The target was an HTH marR-type domain-containing protein from Actinomycetes.

Target sequence: MENGAREQAPPDLGMLVGQLMFSVQQELFETLARQGHPHVRPRHGTVLAYLAPEGVRATELSRRSGQHKQIIGNIVDELVELGYVRREPDPRDRRAKLIVPTEHGIDEIAKAHAILAAIERRHRRALGEDAYAAFKNAFQEVTRLQRAWRRSTGEASPPAAASEDVPPETAASATG

Starting minibinder: SEKEKLLEKIEKEMYETMDEYMAILNGEVDASGLYSNKELDKMEDDLQERFSDLQSLYDKVAQ

Folding the sequences together gives this model.
């Protein structure tokens, strides 16, 4: 059967994000392993990326990462065992704990930042300054808009008590 | 066409791989209590490899 050249269907947004994420993360963590951090895994980055040298409360890590406190606690426990962080009482509120990076954690965080910066510089050089800046600005804005949409839709939805109004008739009015 | 159906199946598997990977990154798999840290490490590695293999297969079929 003769096929006319079918125009390549471009990957959708979700696929592009996934392809970039997997490729960048693979380079980051392989490089970190060579730089003295072979036991840091991609899941640990969801805590390590949001730490500050003076420490961060688990509730703040949960807010910054968008993950539940229980999940943050599990990752922190693993990082404590690996020697990357420790828990300390918050001197300003003794009922709270701070998650504080160790020297090993500070080293990992600094190296991760440098590796990510080098990855960015490589692509900026390849695309040129203006094209890369436009790409990054647009990507940041799309990310912001998508997150805002999800937050507003989730806040507008009924909470855990599911709405009993199954909308059996809404399809009839969807088309104008 | 059968080529389009195969590409759709590969793309669906790539999305499923991404979902499984994100569940590990978000700590959801660890919260289940079913897996050791070494098993989580292997699952991360296996899912990264699976995604790469699926992407290569997609590219080959799409030619």
């Amino acid at each position: 059967m003769e096929n006319g050249a079918r125009e390549q269907a471009p990957p959708d947004l979700g696929m592009l994000v996934g392809q970039l994420m997997f490729s960048v993360q693979q380079e980051l963590f392989e490089t970190l392993a060579r730089q003295g951090h072979p036991h840091v895994r991609p899941r640990h980055g969801t805590v390590l990326a949001y730490l500050a040298p003076e420490g961060v409360r688990a509730t703040e890590l949960s807010r910054r990462s968008g993950q539940h406190k229980q999940i943050i606690g599990n990752i922190v426990d693993e990082l404590v065992e690996l020697g990357y962080v420790r828990r300390e009482p918050d001197p300003r509120d003794r009922r709270a704990k701070l998650i504080v990076p160790t020297e090993h954690g500070i080293d990992e965080i600094a190296k991760a930042h440098a590796i990510l910066a080098a990855i960015e510089r490589r692509h900026r050089r390849a695309l040129g300054e203006d094209a890369y800046a436009a790409f990054k600005n647009a990507f940041q804005e799309v990310t912001r808009l998508q997150r805002a949409w999800r937050r507003s839709t989730g806040e507008a939805s009924p909470p855990a008590a599911a709405s009993e109004d199954v909308p059996p008739e809404t399809a009839a009015s969807a088309t104008g | 066409s059968e080529k389009e159906k195969l590409l759709e199946k590969i793309e669906k598997e790539m999305y499923e791989t991404m979902d499984e990977y994100m569940a590990i990154l978000n700590g959801e798999v660890d919260a289940s209590g079913l897996y050791s840290n070494k098993e989580l490490d292997k699952m991360e590695d296996d899912l990264q490899e699976r995604f790469s293999d699926l992407q290569s297969l997609y590219d080959k079929v799409a030619q």

All structures and binding effects described here were computed, and none were measured.

The first candidate carried E11→D and was predicted to bind the target about as before. E11, on the binder's first helix, rested against target M15 and sat close to the like charge of target D12. The shorter aspartate was no longer close to that charge, but it only grazed M15, so a small relief may have offset a small loss of packing. The starting sequence remained the working design.

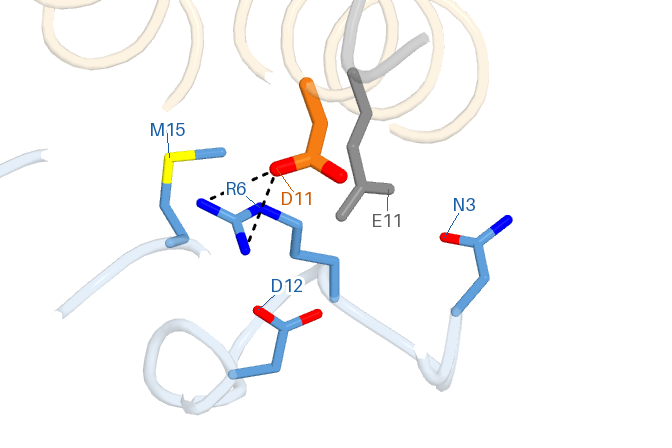
E11→D near target D12 and M15, with the old side chain in gray, the new one in orange and target residues in blue. Here and below, any dashes link polar atoms that lie close in one sampled model; the text counts only contacts that most of the models share.

With E4→Q/E11→S/Q48→S, the binder was essentially unchanged in modelled binding. On helix 1, Q4 lost a faint contact with target R6, and S11 hardly reached target M15. On helix 3, S48 stayed against target F22 and hydrogen-bonded to target Q26, as did the binder's S52. The new polar contacts brought no net gain alongside those losses, and the changes were dropped.

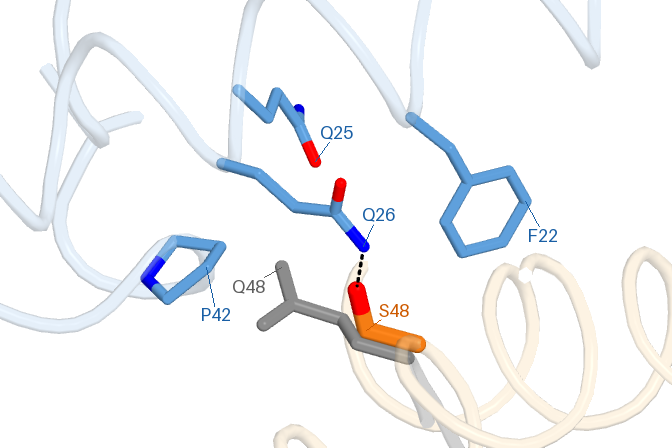
Q48→S with target F22, Q25, Q26 and P42.

For Y15→I/E44→Y, binding was expected to be far weaker than the working design's. Y15 on helix 1 had covered target G14 and M15 and hydrogen-bonded to D12, while E44 on helix 3 had formed salt bridges with target R41 and R43. Isoleucine has no hydroxyl and tyrosine no negative charge, so either change could have hurt. The candidate could not be placed reliably on the target, leaving its contacts unknown, and it was discarded.

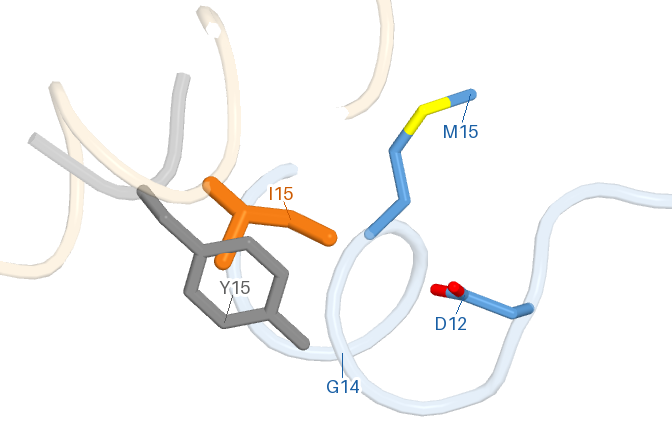
Y15→I with target D12, G14 and M15.

The predicted affinity with N37→I/Q55→A trailed that of the working design. Both positions were on helix 3, where N37 had leaned on target E78 and Q55 on target Q19. Putting nonpolar side chains opposite these polar partners may have been a poor match, but there was no trustworthy bound structure to check. Neither change was kept.

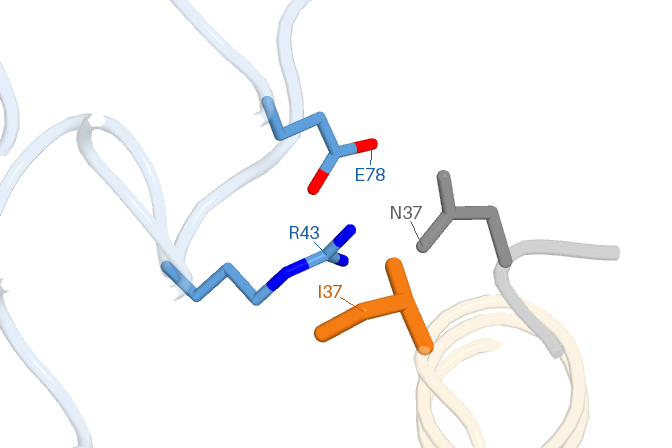
N37→I with target R43 and E78.

Given L25→S/L40→F, the binder was predicted to bind less readily. L25 on helix 1 had nestled against target P42 and R43, and L40 on helix 3 had also met R43. Serine offers less surface for packing, and phenylalanine might crowd the arginine. With the binder's placement uncertain, both explanations stayed guesses, and the working design stood.

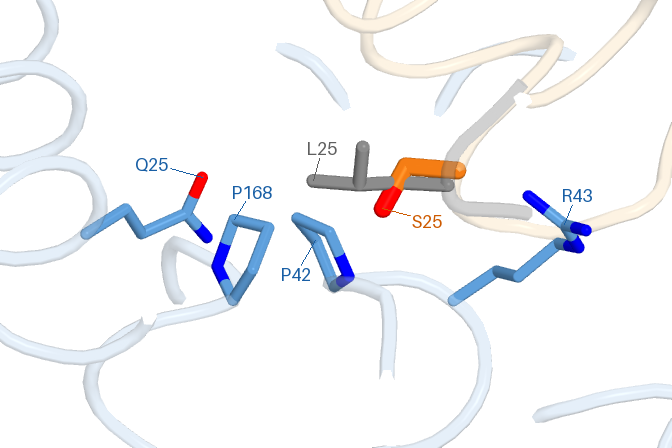
L25→S with target Q25, P42 and R43.

Carrying D30→L/L47→H, the binder improved on the working design in computed binding. D30 on helix 2 had only brushed target N74, whereas L30 settled against both N74 and I75. Position 47 on helix 3 skimmed target F22 before and after, and binder Y21 lost its packing against target P42. Leucine suits a nonpolar neighbor like I75 better than a carboxylate does, making it the likelier contributor, though it was not tested alone. Both changes entered the working design.

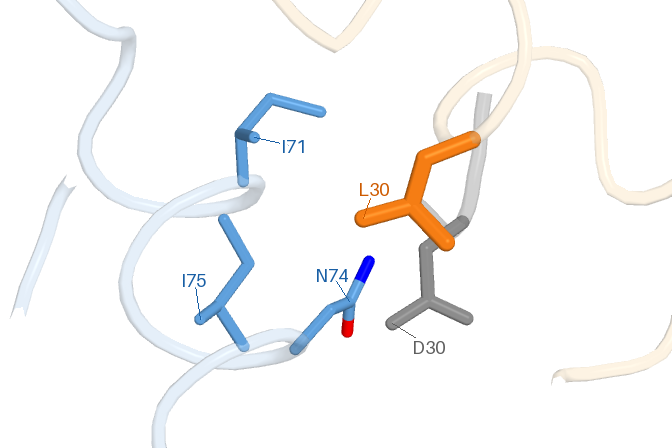
D30→L with target I71, N74 and I75.

The Y15→R candidate was expected to bind on par with the new working design. Arginine formed a salt bridge with target D12, but gave up the tyrosine's packing on target G14 and M15 and its hydrogen bond to the M15 backbone. Binder N26 also lost a backbone hydrogen bond to target Q67. Charge pairing apparently made up for the ring, a reminder that different chemistries can serve one site. Tyrosine stayed.

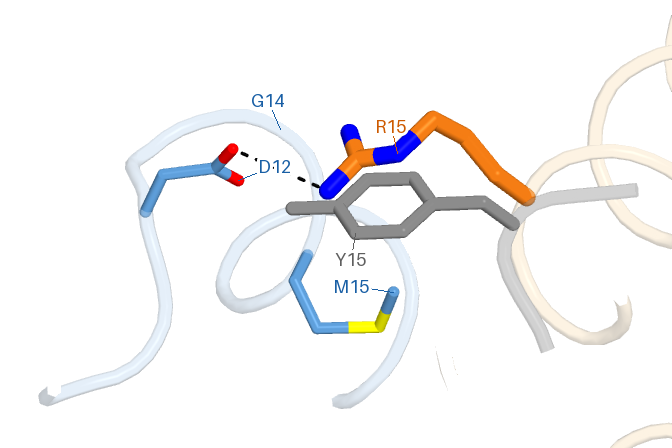
Y15→R with target D12, G14 and M15.

The modelled affinity with M14→V/G27→S fell far behind that of the working design. M14 on helix 1 had lain against target M15, and G27, in a loop, had lightly touched target Q67 and I71. Valine is shorter and less comfortable in a helix than methionine, while serine restricts turns that glycine allows. Either could have mattered, but no dependable complex emerged, and the pair was rejected.

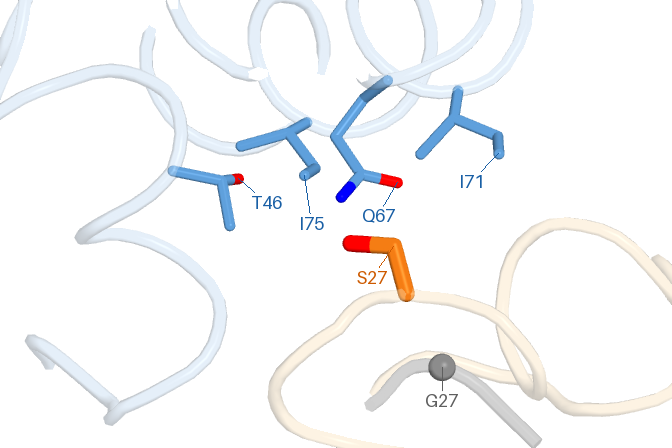
G27→S with target T46, Q67, I71 and I75.

After E11→V/E44→Q/Y58→R, the binder was predicted to engage the target less readily. Position 11 only grazed target M15 either way, and R58 on helix 3 gained a hydrogen bond to target Q19. Q44 still packed against and hydrogen-bonded to target R43, but the salt bridges to R41 and R43 were gone. Losing that charge was a plausible cause, although binder M18 also left target F22 and binder N26 lost its bond to target Q67. Nothing was carried forward.

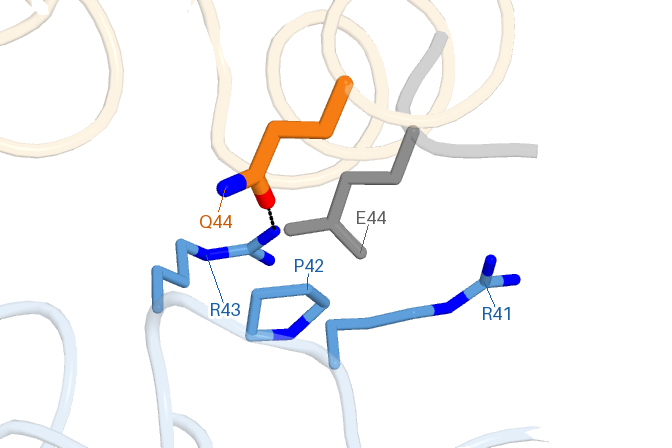
E44→Q with target R41, P42 and R43.

With E4→T, computed binding was about unchanged from the working design's. E4 had rested on target R6 and hydrogen-bonded to the backbone of target E7, at the price of sitting near that residue's negative charge. Threonine kept only a slight touch on E7, presumably shedding attraction and repulsion together. E4 was retained.

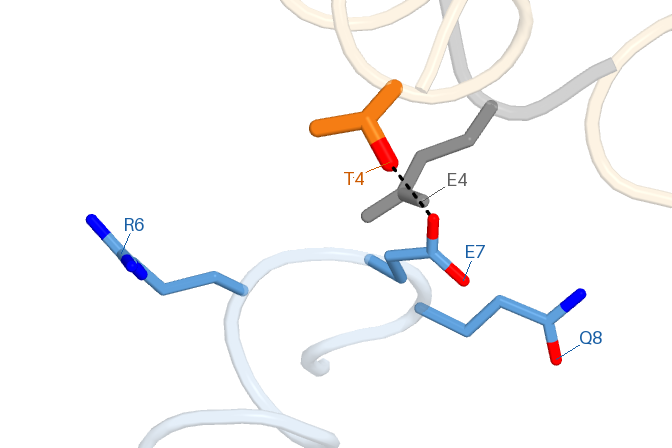
E4→T with target R6, E7 and Q8.

For L7→Y/D41→A, expected binding was level with the working design's. Position 7 on helix 1 merely traded a glancing contact with target Q8 for one with A9. On helix 3, alanine gave up D41's salt bridges to target R41 and R43, but also removed a negative charge near target E78. That relief may have softened the loss, though the contacts did not fully explain the tolerance. The candidate was not adopted.

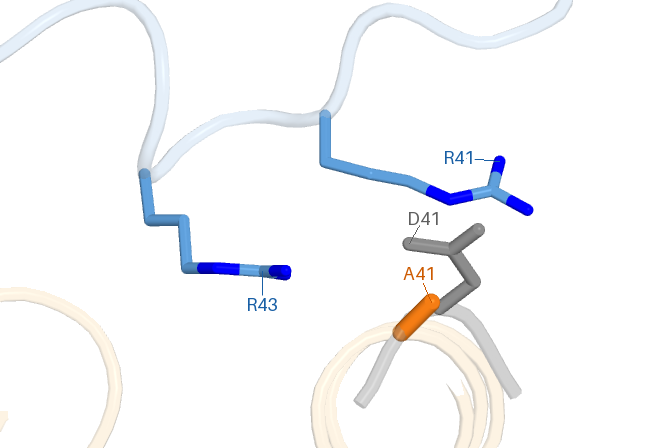
D41→A with target R41 and R43.

The affinity predicted for M14→A/N26→G was below that of the working design. Both changes trimmed helix 1: A14 scarcely reached target M15, and G26 lacked the backbone hydrogen bond to target Q67. Binder Y15 and M18 also lost their packing on target M15, and new contacts from binder E11 and Y58 apparently did not compensate. This suggested a loosened cluster around that methionine, without showing which change was responsible. Both were dropped.

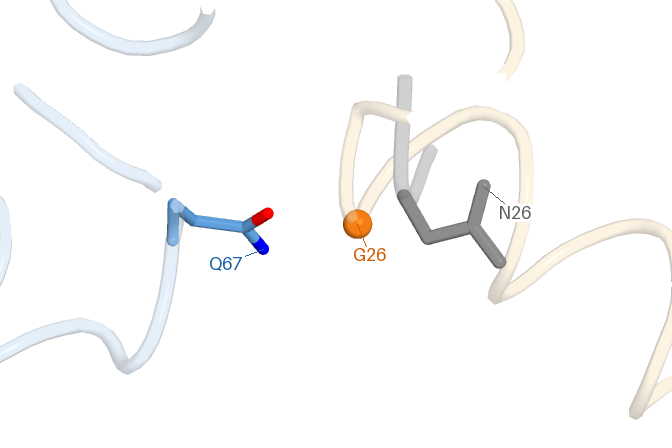
N26→G with target Q67.

Bearing E4→D/M18→T/D45→E, the binder was modelled as binding less readily. D4 barely met target E7, while E45 on helix 3 preserved the salt bridge to target R41. M18 on helix 1 had stretched across target M15, G18 and F22, whereas threonine only skimmed M21 and F22. A long, flexible side chain can fill the space over a glycine, so the shortening at 18 was a reasonable suspect among the three. The working design stayed as it was.

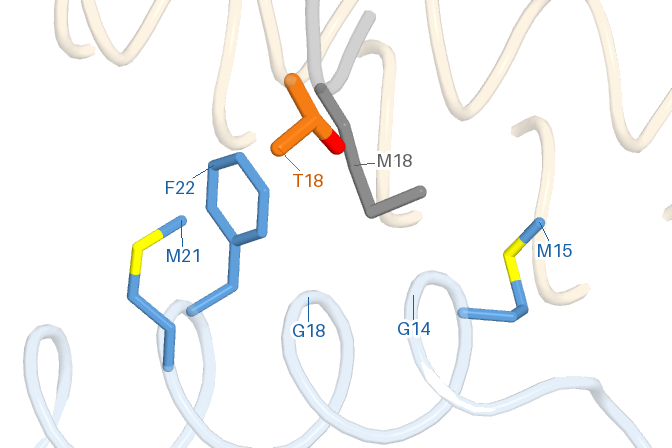
M18→T with target G14, M15, G18, M21 and F22.

Carrying L40→V alone, the binder was improved in predicted binding. Valine packed against target R43 just as leucine had, and the differences appeared nearby. Binder L30 reached target E78, binder N37 hydrogen-bonded to it, and binder D41 no longer sat near its like charge. Backbone hydrogen bonds from binder N26 and N37 were lost. The smaller side chain probably let this region seat more comfortably, and V40 joined the working design.

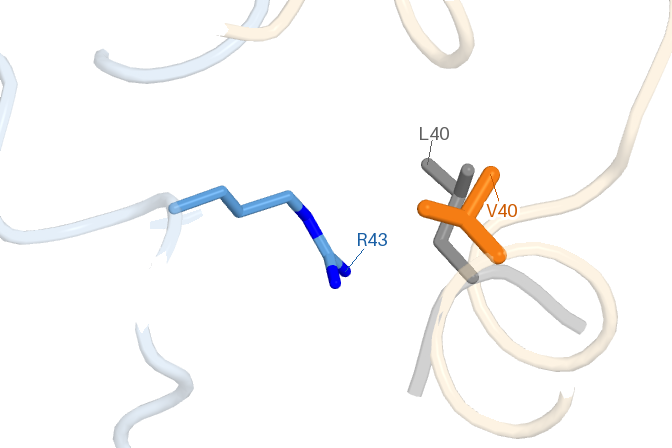
L40→V with target R43.

The E44→T/F51→H candidate was expected to bind far more weakly than the working design. T44 touched target P42 but made no salt bridges to R41 and R43. On the same helix, H51 kept contact with target Q19 and F22 but no longer covered G18. Packing also slipped between binder M18 and target M15, and between binder L30 and target N74 and E78. The lost charge and the smaller, more polar ring may have weakened separate patches at once. The pair was discarded.

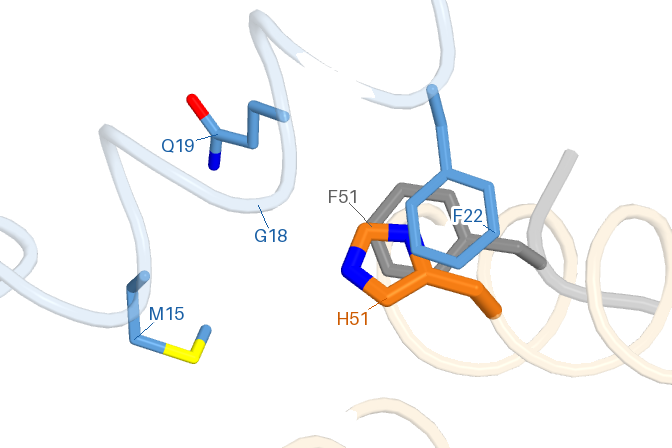
F51→H with target M15, G18, Q19 and F22.

The computed affinity with I24→V/S52→N/Q63→A exceeded that of the working design. S52 on helix 3 had lacked a steady partner, while the longer asparagine hydrogen-bonded to target Q26, an amide well suited to pairing with another amide. Position 24 on helix 1 still only brushed target R43, terminal position 63 still had no stable contact, and binder E44 gained packing on target P42. The new hydrogen bond was the most visible explanation, but it was not isolated. All three changes were kept.

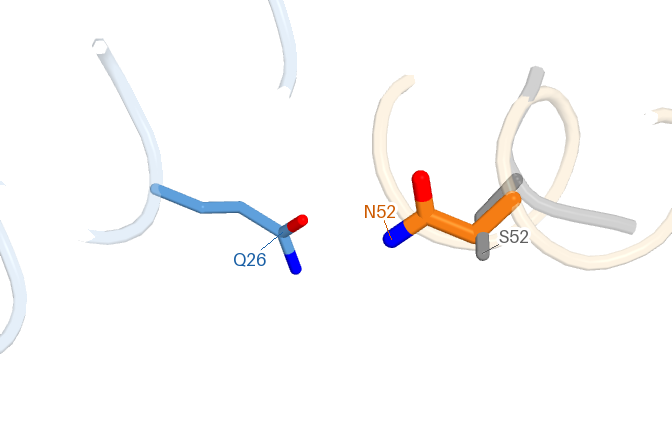
S52→N with target Q26.

With V40→L restoring the original residue, the binder was predicted to bind less readily. Leucine still lay against target R43, and binder L25 gained packing there too, but binder L30 came away from target N74 and E78. This agreed with the earlier swap in suggesting that bulk at 40 affected how helix 2 sat. Valine remained.

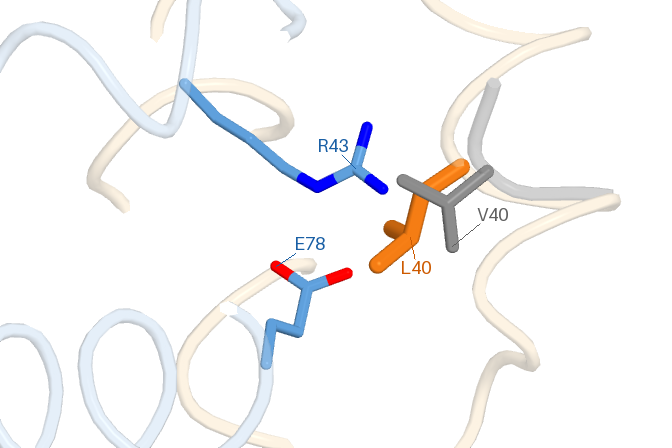
V40→L with target R43 and E78.

Carrying N37→S, the binder surpassed the working design in modelled binding. Asparagine had both packed against and hydrogen-bonded to target E78. Serine kept a hydrogen bond to E78 and added a backbone hydrogen bond to target R43. Its short hydroxyl side chain may have satisfied the carboxylate while letting the main chain approach the arginine. S37 was carried forward.

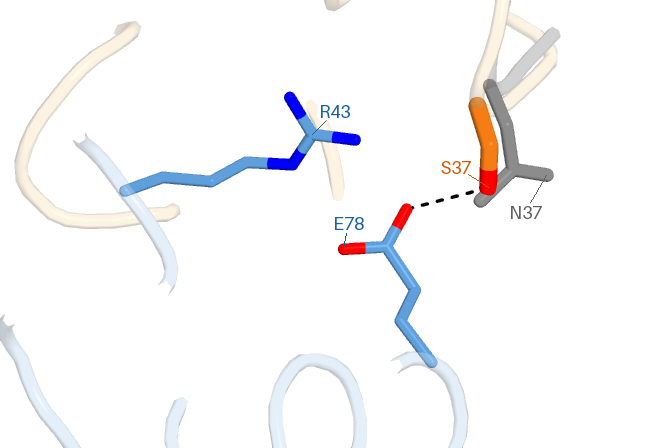
N37→S with target R43 and E78.

For E4→A/D19→G/A31→L, binding was expected to be weaker than the working design's. A4 still touched target E7, now without the charge repulsion, and L31 on helix 2 reached target Q70 as well as I71. Binder Y15 added packing on target D12, and position 19 had no steady partner either way. These contacts did not explain the decline. Glycine might have destabilized helix 1, or leucine might have fitted awkwardly, and the changes were left out.

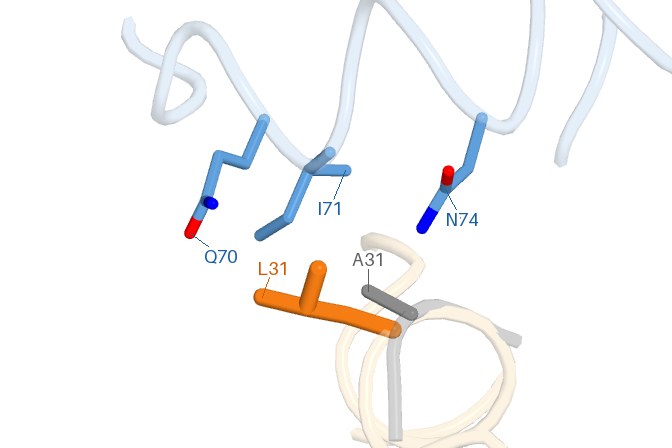
A31→L with target Q70, I71 and N74.

The best design overall carried I24→V/D30→L/N37→S/L40→V/L47→H/S52→N/Q63→A. It was predicted to bind far better than the starting minibinder, with a confidently modelled interface.

Final sequence: SEKEKLLEKIEKEMYETMDEYMAVLNGEVLASGLYSSKEVDKMEDDHQERFNDLQSLYDKVAA

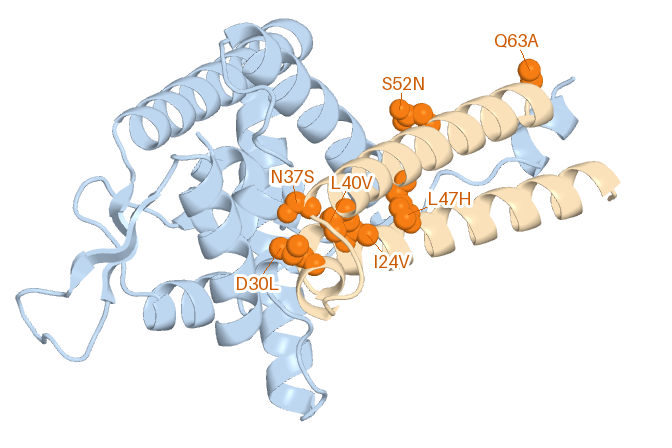
The whole final complex, with the target in pale blue, the binder in pale orange and side chains that differ from the start as orange spheres.

Taken together, the predictions favored a binder that covered target M15, G18, M21 and F22 with large, mostly nonpolar side chains, here M14, M18, Y21, M22 and F51. Beside that patch, binder position 15 accepted either tyrosine or arginine to engage target D12. Opposite target R41 and R43, they favored glutamate at 44: every candidate replacing it fared worse, though always with other changes present. Binder D45 added a salt bridge there, while D41 appeared more dispensable.

Around target R43 and E78, the best-isolated preferences were for compact residues, valine at binder position 40 and a hydrogen-bonding serine at 37. Grouped changes also supported leucine at 30 against target N74 and I75, and asparagine at 52 facing target Q26, whereas single changes at binder positions 4 and 11 made little difference. The predictions argued against extra bulk at 40 and, less conclusively, against removing the charge at 44, shrinking the side chains at 14, 18, 25 or 51, or putting glycine into helix 1.